Side-chain substitutions in a minibinder for a PemK/MazF family toxin

A helical phenylalanine, with binder side chains gathered around its ring, is the most distinctive residue of this site. It belongs to the target, a PemK/MazF family toxin from a type II toxin-antitoxin system, and facing it is a 78-residue minibinder. All the structures and outcomes here are computed predictions, untested by experiment.

Target sequence: MDLQRYDVIKAKIKYQGEGSVQTKERPYVIVSNPIGTKHATIITVMPLTSKIKKTNMPVHGCLEANGENGLQLYSMVMGEQIITISKTEVMEKLGTIICKEDRRMIDQTCFNGLFFGTGYRLEEGTTCI

Starting binder: GKEQEEKDGKKYIFEVLQSNGYDDVTEEEIQKMTLKEIFKLLLKASDKIIDKGDYEFNDFLKVSEILTKLMKNKGEIQ

This is the structural model for those sequences.
């Protein structure tokens, strides 16, 4: 499967095996760079959800569904839940984020998730960033 | 020791920023910064790095791990 940064993919991350418990299939955005994505067996991704909550957080960003990104619903990307997965966990490519504004939002959300994800809060009681 | 580990980590953070196109800070300035100031620097620098468009995101995964470890060592986070 030919994968690149800003691809929207469907993957199943947790599997308990033996058929007794299934993990959820969910869309993800690939954020690992193109060279690493092409040559490594692993990729870095952020999950997407249609259950929109806490949209004013700098670790969250929103995407409109369209024919290019392959999403069906208005979705939120969650930078605080960034993970690395094996390419073998990718079930299908849904599309690619093309819009420059959306790509910038993805990149910023990803950076924010990395640093807020350390558990550090600089200014509690004020607007983040 | 922990003091040398902090110096090494700050040097690595400087090198990542420089190699990813953020050159508004010197290593000497970063070495004098608190970890809280470095955290704020990384958030500010991300805007410039993203605008340039030529950066290695996996470098920042390592920076995040290093910053987390240094902050834990100083008791600034759990």
């Amino acid at each position: 499967m030919d994968l690149q940064r800003y691809d929207v993919i469907k993957a199943k991350i947790k599997y308990q095996g033996e058929g007794s418990v299934q993990t959820k299939e969910r869309p993800y955005v690939i954020v690992s760079n193109p060279i690493g994505t092409k040559h490594a067996t692993i990729i870095t991704v952020m999950p997407l959800t249609s259950k929109i909550k806490k949209t004013n957080m700098p670790v969250h960003g929103c995407l409109e569904a369209n024919g290019e990104n392959g999403l069906q619903l208005y979705s939120m990307v969650m930078g605080e839940q960034i993970i690395t997965i094996s390419k073998t966990e990718v079930m299908e490519k849904l599309g690619t984020i093309i819009c420059k504004e959306d790509r910038r939002m993805i990149d910023q959300t990803c950076f924010n998730g990395l640093f807020f994800g350390t558990g550090y809060r600089l200014e509690e009681g004020t607007t983040c960033i | 020791g922990k003091e040398q580990e902090e110096k090494d980590g700050k040097k690595y953070i400087f090198e990542v920023l420089q190699s990813n196109g953020y050159d508004d800070v010197t290593e000497e300035e970063i070495q004098k910064m608190t970890l809280k100031e470095i955290f704020k620097l990384l958030l500010k620098a991300s805007d410039k790095i993203i605008d340039k468009g030529d950066y290695e995101f996996n470098d920042f995964l390592k920076v995040s791990e290093i910053l987390t470890k240094l902050m834990k060592n100083k008791g600034e986070i759990q």

That phenylalanine is target Phe115, which forms a hydrophobic surface with Phe111, Leu114 and Phe116. Beside it lies a polar patch of target Arg5, Arg104, Asp107 and Gln108. The binder covers both with its third helix (including Phe39, Ser46 and Ile50), its fourth helix (including Phe57, Phe60 and Ser64) and the connecting loop. Each trial modifies the best design so far and is judged against it.

Trial 1. Ile50Asn replaces a third-helix isoleucine that rests against target Arg104, Asp107, Gln108 and Phe111. All told, the variant is predicted to bind far more weakly, and no reliable complex emerges. Although most of those neighbours have polar tips, isoleucine probably uses their carbon stems and the aromatic ring, surfaces that suit an amide poorly.

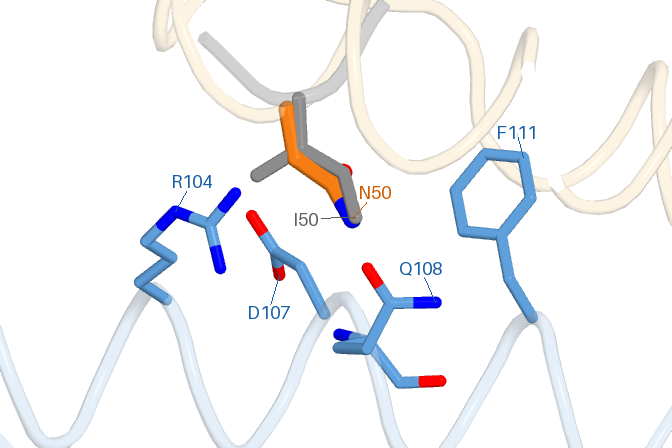
Ile50Asn overlaid on the earlier pose, with the old side chain gray, the new one orange, and target Arg104, Asp107, Gln108 and Phe111 blue. Throughout, dashed lines are the polar contacts of just the one model drawn; only those that persist from model to model count as bonds in the text.

Trial 2. Ser64Tyr changes a fourth-helix serine that touches target Leu114 and hydrogen bonds to its backbone. If this substitution were made, binding would be expected to suffer severely. The binder can no longer be placed with confidence, perhaps because a broad, rigid ring cannot fit so near the target backbone and preserve the hydrogen bond.

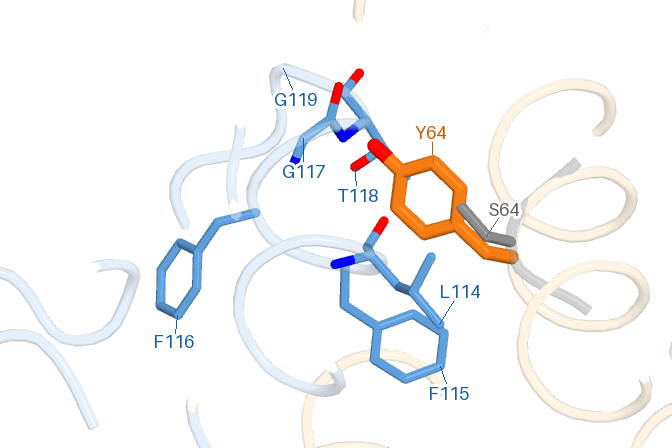
Ser64Tyr overlaid on the earlier pose, beside target Leu114 through Gly119.

Trial 3. Asp47Gln/Glu56Asp alters a third-helix aspartate salt-bridged to target Arg104 and a loop glutamate that grazes target Asn33. For this pair, predicted binding is higher, and both substitutions are carried forward. Binder Gln47 only brushes target Arg104 and Gln108, but Asp56 settles against target Asn33 with a hydrogen bond, and binder Phe60 gains contact with target Phe115. The shorter acid may position its carboxylate better, though neither substitution can be credited alone.

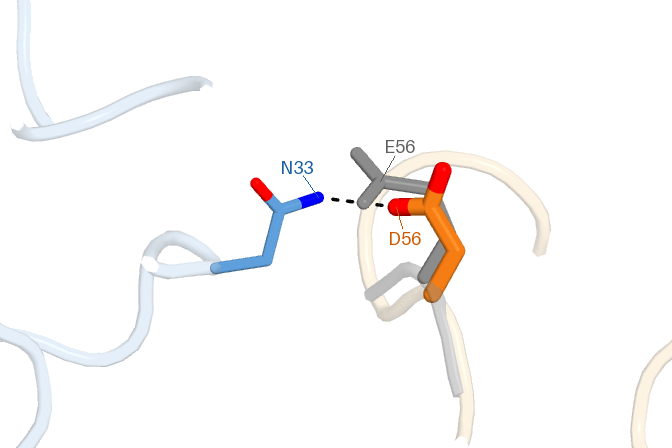
Glu56Asp beside target Asn33.

Trial 4. Phe39Thr removes a third-helix ring that lies against target Phe115, Phe116 and Leu122. Overall, the variant binds much more weakly in the prediction, with no dependable placement. Threonine is probably too short and polar to cover this aromatic surface, and its branched beta carbon is also less suited to a helix.

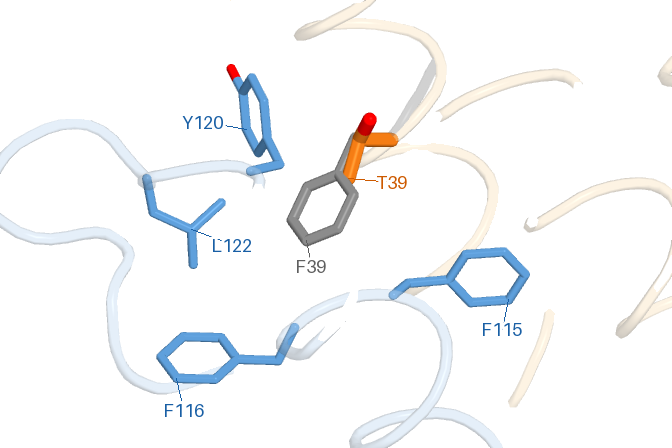
Phe39Thr overlaid on the earlier pose, with target Phe115, Phe116, Tyr120 and Leu122.

Trial 5. Phe60Glu/Thr68Gln changes the fourth helix, where the phenylalanine spans target Phe111 and Phe115 and the threonine just reaches target Thr118. Were both made, predicted binding would be badly compromised. There is no trustworthy structure to inspect. A carboxylate buried between aromatic rings is the likelier problem, but the glutamine's share is unresolved.

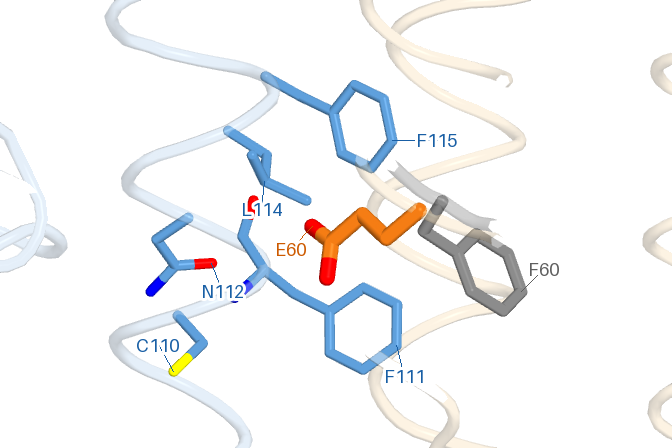
Phe60Glu overlaid on the earlier pose, near target Phe111, Leu114 and Phe115.

Trial 6. Phe57Ile/Phe60Val exchanges two rings for branched aliphatic side chains. Binder Phe57 sits against target Val31, Cys110, Phe111 and Leu114, and Phe60 against target Phe111 and Phe115. For this combination, computed binding is far lower, and the binder's position becomes uncertain. Both replacements are hydrophobic, so lost volume or altered shape at one or both positions seems responsible.

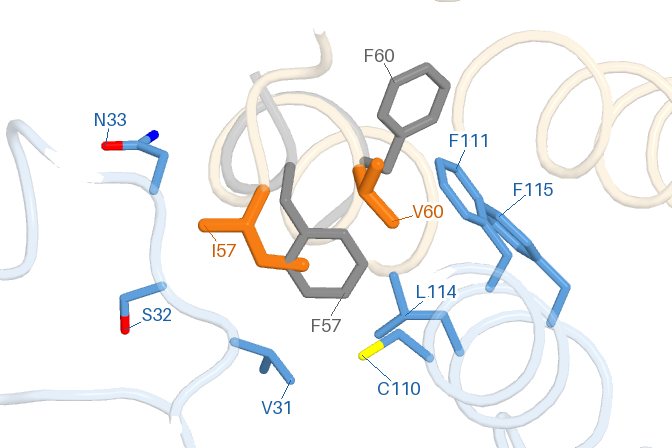
Phe57Ile/Phe60Val overlaid on the earlier pose, with target Val31, Cys110, Phe111, Leu114 and Phe115.

Trial 7. Phe57Ile/Leu61Ile pairs the same substitution at position 57 with a change to a leucine touching target Leu114. All told, the variant is predicted to bind more strongly, and it becomes the best design so far. Binder Ile57 keeps target Cys110, Phe111 and Leu114 while trading Val31 for Ser32, and binder Ile61 reaches target Thr44 as well as Leu114. The isoleucines may fit this corner better together. Their result also casts suspicion on Phe60Val in the previous trial.

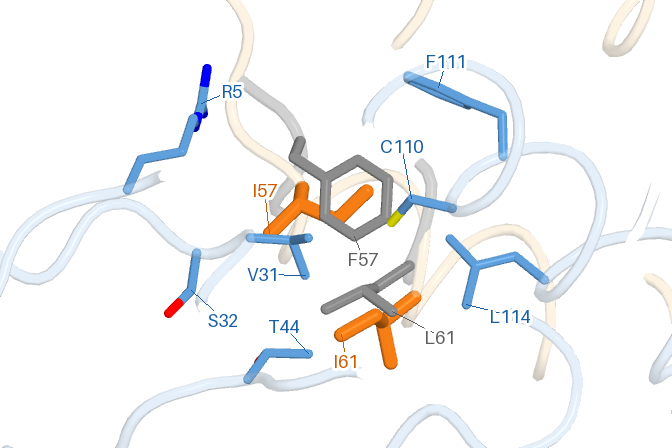
Phe57Ile/Leu61Ile among target Val31, Ser32, Thr44, Cys110, Phe111 and Leu114.

Trial 8. Ile57Ser shrinks the side chain now lodged among target Ser32, Cys110, Phe111 and Leu114. If it were made, binding would be expected to fall sharply. No convincing complex forms in the model. A small hydroxyl side chain presumably leaves unfilled a largely nonpolar recess that either phenylalanine or isoleucine can occupy.

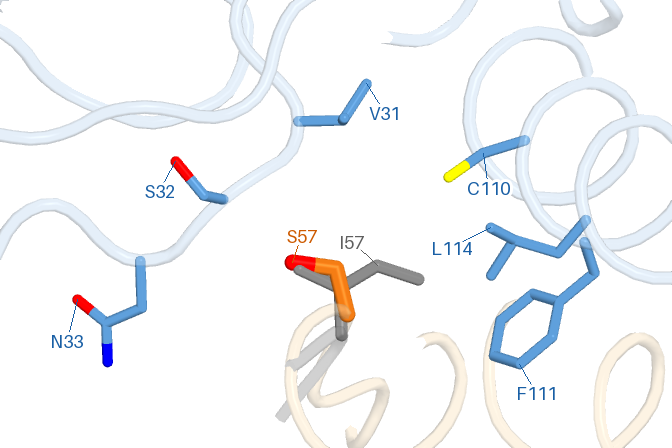
Ile57Ser overlaid on the earlier pose, with target Ser32, Cys110, Phe111 and Leu114.

Trial 9. Phe60Leu changes only the ring that bridges target Phe111 and Phe115. For this substitution, predicted binding is far lower. Leucine retains Phe111 alone, and the binder shifts. Its Ile57 picks up target Arg5 and Asp107, and its Asn58 meets target Asn33, but its Ile50 and Tyr55 leave target Phe111 and its Asp51 loses a salt bridge to target Arg104. The ring apparently helps hold the wider interface in register.

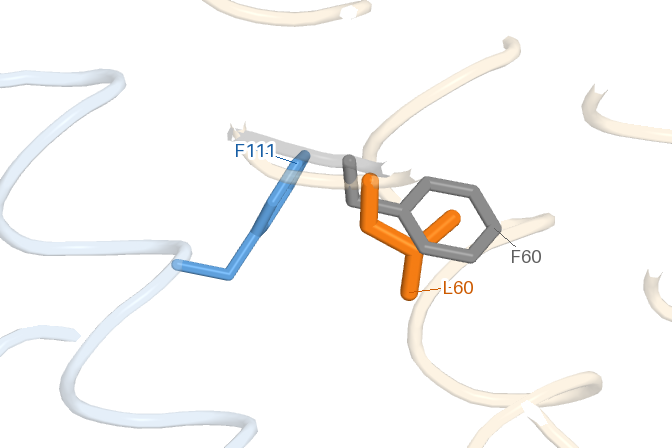
Phe60Leu beside target Phe111, with the old binder overlaid on the new pose.

Trial 10. Phe39Thr/Ile61Met replaces a ring now contacting target Phe115 and Tyr120, and an isoleucine contacting target Thr44 and Leu114. Taken together, the changes give far weaker predicted binding and no well-defined complex. Phe39Thr was very damaging alone and could account for this, so little can be concluded about methionine.

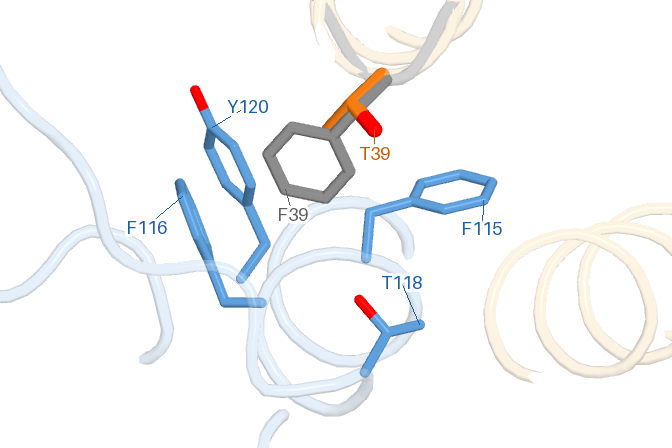
Phe39Thr overlaid on the earlier pose, with target Phe115, Phe116, Thr118 and Tyr120.

Trial 11. Ser46Leu/Gln47Trp enlarges adjacent third-helix residues. The serine hydrogen bonds to target Gln108 and touches Phe111, while the glutamine skims target Arg104 and Gln108. If both were made, modelled binding would be severely compromised. The binder finds no reliable seat. Leucine cannot supply the serine's hydrogen bond, and either bulky replacement might crowd the target helix.

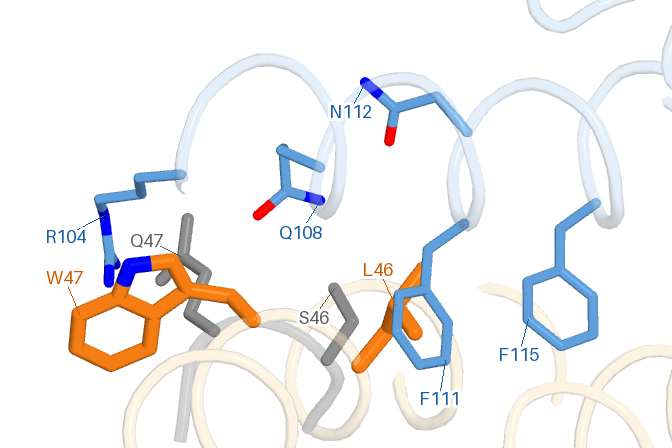
Ser46Leu/Gln47Trp overlaid on the earlier pose, facing target Arg104, Gln108, Phe111 and Asn112.

Trial 12. Phe39Tyr/Phe60Ile adds a hydroxyl to the ring on target Phe115 and Tyr120, and replaces the ring on target Phe111 and Phe115. For this pair, computed binding is lower. Binder Tyr39 lies against target Tyr120 and hydrogen bonds to its backbone, but both it and binder Leu43 lose target Phe115. Binder Ile60 contacts target Phe111, Leu114 and Phe115. Thinner coverage of Phe115 may outweigh the new bond, although the two substitutions cannot be disentangled.

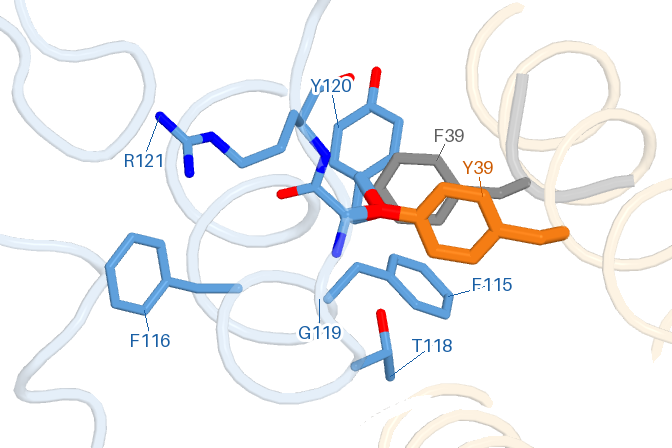
Phe39Tyr with target Phe115, Phe116 and Thr118 through Arg121.

Trial 13. Phe39Asp puts a short acid in place of the same ring against target Phe115 and Tyr120. In all, the variant is predicted to bind much more weakly, and its orientation is unresolved. Aspartate likely gives up the aromatic packing while adding the cost of stripping water from a charge.

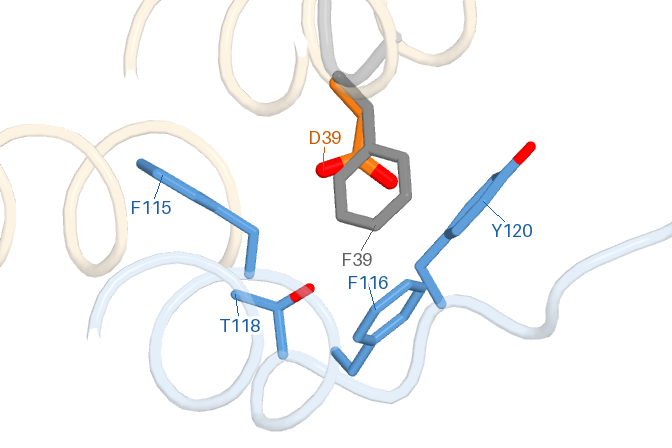
Phe39Asp overlaid on the earlier pose, near target Phe115, Phe116, Thr118 and Tyr120.

Trial 14. Ile50Lys/Ile77Arg replaces one isoleucine against target Arg104, Asp107, Gln108 and Phe111, and another, in the binder's tail, against target Gly119. Were these made, binding would be expected to drop steeply. No credible arrangement is obtained. Lysine beside target Arg104 could be repelled, and trial 1 suggests that position 50 prefers a nonpolar residue, but the tail substitution may also contribute.

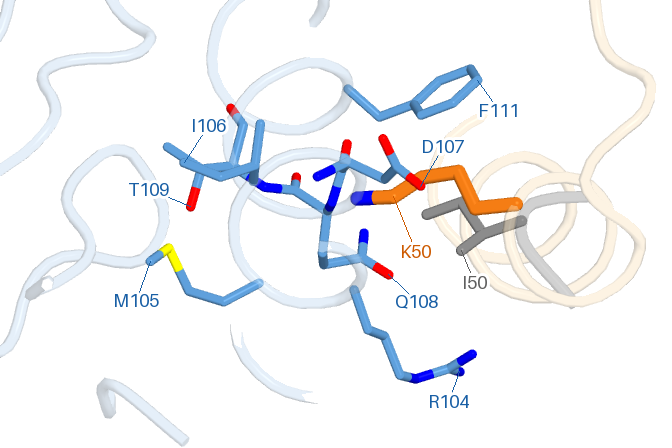
Ile50Lys overlaid on the earlier pose, with target Arg104, Asp107, Gln108 and Phe111.

Trial 15. Phe39Gln/Ile57Val swaps the ring on target Phe115 and Tyr120 for an amide, and trims the isoleucine on target Ser32, Cys110, Phe111 and Leu114. For this variant, predicted binding is lower. The binder docks differently: Gln39 hydrogen bonds to target Thr55, Asn56 and Tyr74, while Val57 meets target Phe116. Weakened hydrophobic anchoring may let this other arrangement compete, so the new bonds say little about the original site.

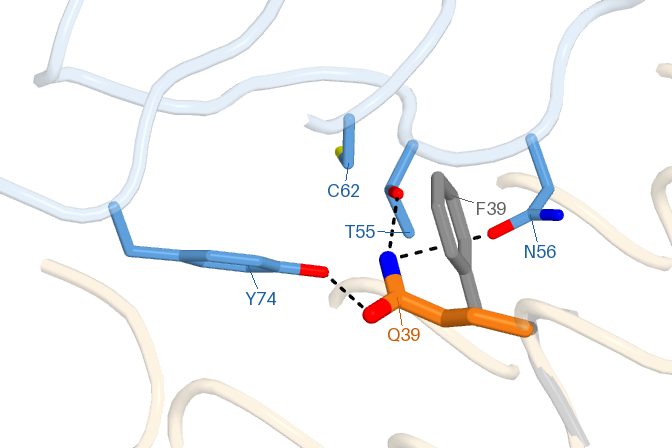
Phe39Gln near target Thr55, Asn56, Cys62 and Tyr74, with the old binder overlaid on the new pose.

Trial 16. Ser64Asp/Ile77Ser changes the serine that bonds to the backbone of target Leu114 and touches Leu114 and Phe115, along with the tail isoleucine on target Gly119. If the pair were introduced, computed binding would be greatly impaired. The complex is too uncertain to read. Aspartate cannot normally donate a side-chain hydrogen bond and may be repelled by carbonyls at the end of the target helix, though losing the isoleucine could matter too.

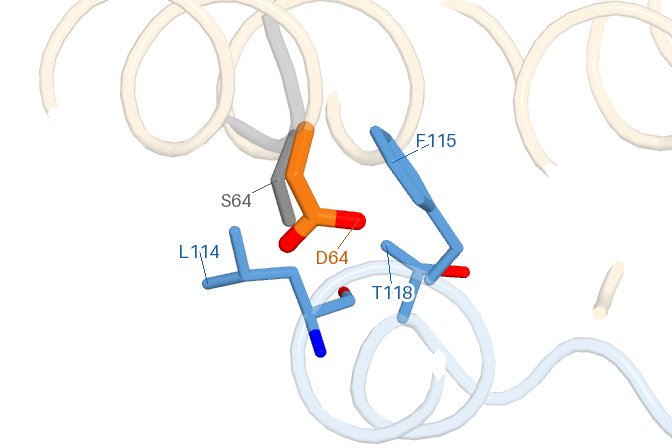
Ser64Asp overlaid on the earlier pose, beside target Leu114, Phe115 and Thr118.

Trial 17. Ser64Arg gives that same position, against target Leu114 and Phe115, a long basic side chain. All told, the variant is predicted to bind far more strongly, and the substitution is carried forward. Arginine retains both contacts and the backbone hydrogen bond. Elsewhere, binder Leu43 gains target Asn112, and binder Ile57 gains target Val31 and Thr44. A flexible, positive donor plausibly suits the carbonyl-rich end of a helix better than tyrosine or aspartate does. Target Arg121 brings a like charge close by, however, and the contacts do not fully explain so large a gain.

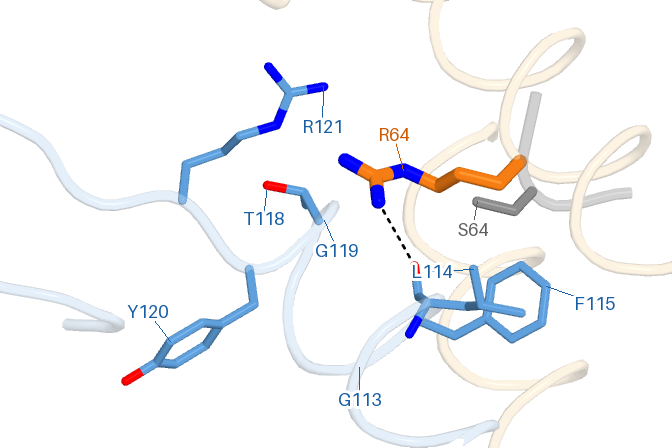
Ser64Arg with target Gly113, Leu114, Phe115 and Thr118 through Arg121.

Trial 18. Gly53Gln/Ile61Trp alters a loop glycine in glancing contact with target Arg5 and the isoleucine on target Thr44 and Leu114. For this pair, modelled binding is much lower, without a secure placement. Tryptophan may overfill a space that accepts leucine or isoleucine, or the loop may need glycine's backbone freedom.

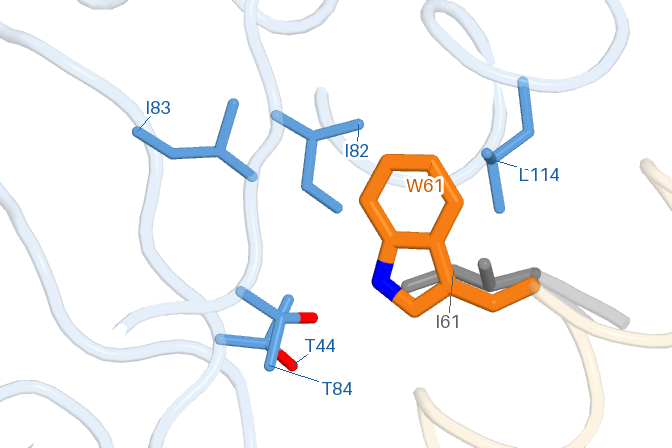
Ile61Trp overlaid on the earlier pose, near target Thr44, Ile82, Thr84 and Leu114.

Trial 19. Ser46Thr adds a methyl group to the serine that hydrogen bonds to target Gln108 and touches Phe111. On balance, the variant is predicted to bind more weakly. Threonine keeps Phe111 but loses the hydrogen bond, and binder Leu43 parts from target Asn112, although binder Tyr55 gains a backbone hydrogen bond with target Arg5. The methyl probably turns the hydroxyl away from its partner in a tight space.

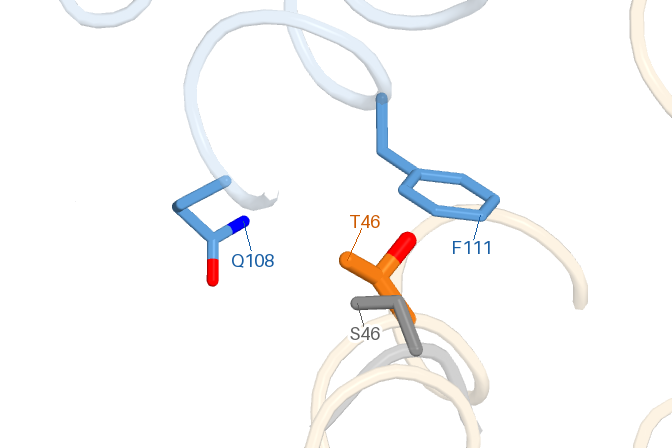
Ser46Thr beside target Gln108 and Phe111.

The best design overall comes from trial 17. It carries Asp47Gln/Glu56Asp/Phe57Ile/Leu61Ile/Ser64Arg and is predicted to bind far more strongly than the starting binder.

Final sequence: GKEQEEKDGKKYIFEVLQSNGYDDVTEEEIQKMTLKEIFKLLLKASQKIIDKGDYDINDFIKVREILTKLMKNKGEIQ

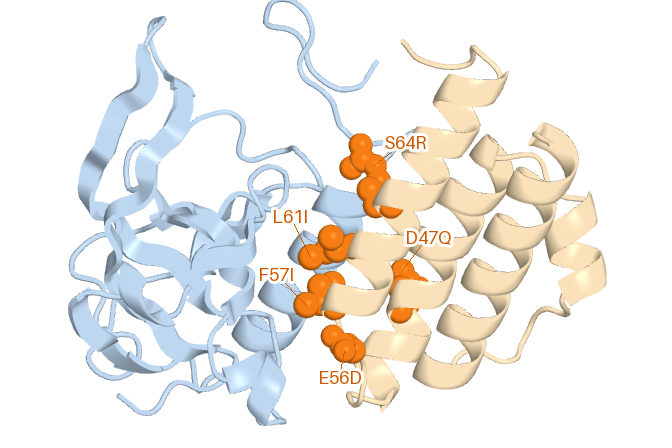
The whole final complex, with the target pale blue, the binder pale orange and the side chains that differ from the start as orange spheres.

For this target, the predictions favor a closely fitted hydrophobic cover over Phe111, Leu114 and Phe115. On the binder, that means phenylalanine at 39 and 60 and isoleucine at 50, supported by Leu42, Leu43 and Val63. Isoleucines at 57 and 61 are favored as a pair, reaching toward target Thr44. Shape matters along with hydrophobicity, since even leucine is a poor substitute at 60.

Around that core, the predictions favor arginine at binder position 64, bonded to the backbone of target Leu114, and a small serine at 46, bonded to target Gln108. Binder Gln47 and Asp56 are supported only in combination. The final model also keeps binder Asp51 paired with target Arg104 and binder Tyr55 bonded to target Arg5 and Asp107, though neither position is varied. The clearest things to avoid in the binder are small or polar residues at 39, 50 and 57, tyrosine at 64 and threonine at 46. Charges at 50 and 60, an acid at 64 and much larger side chains at 46, 47 or 61 also look unfavorable, with the caution that each appears only alongside another substitution.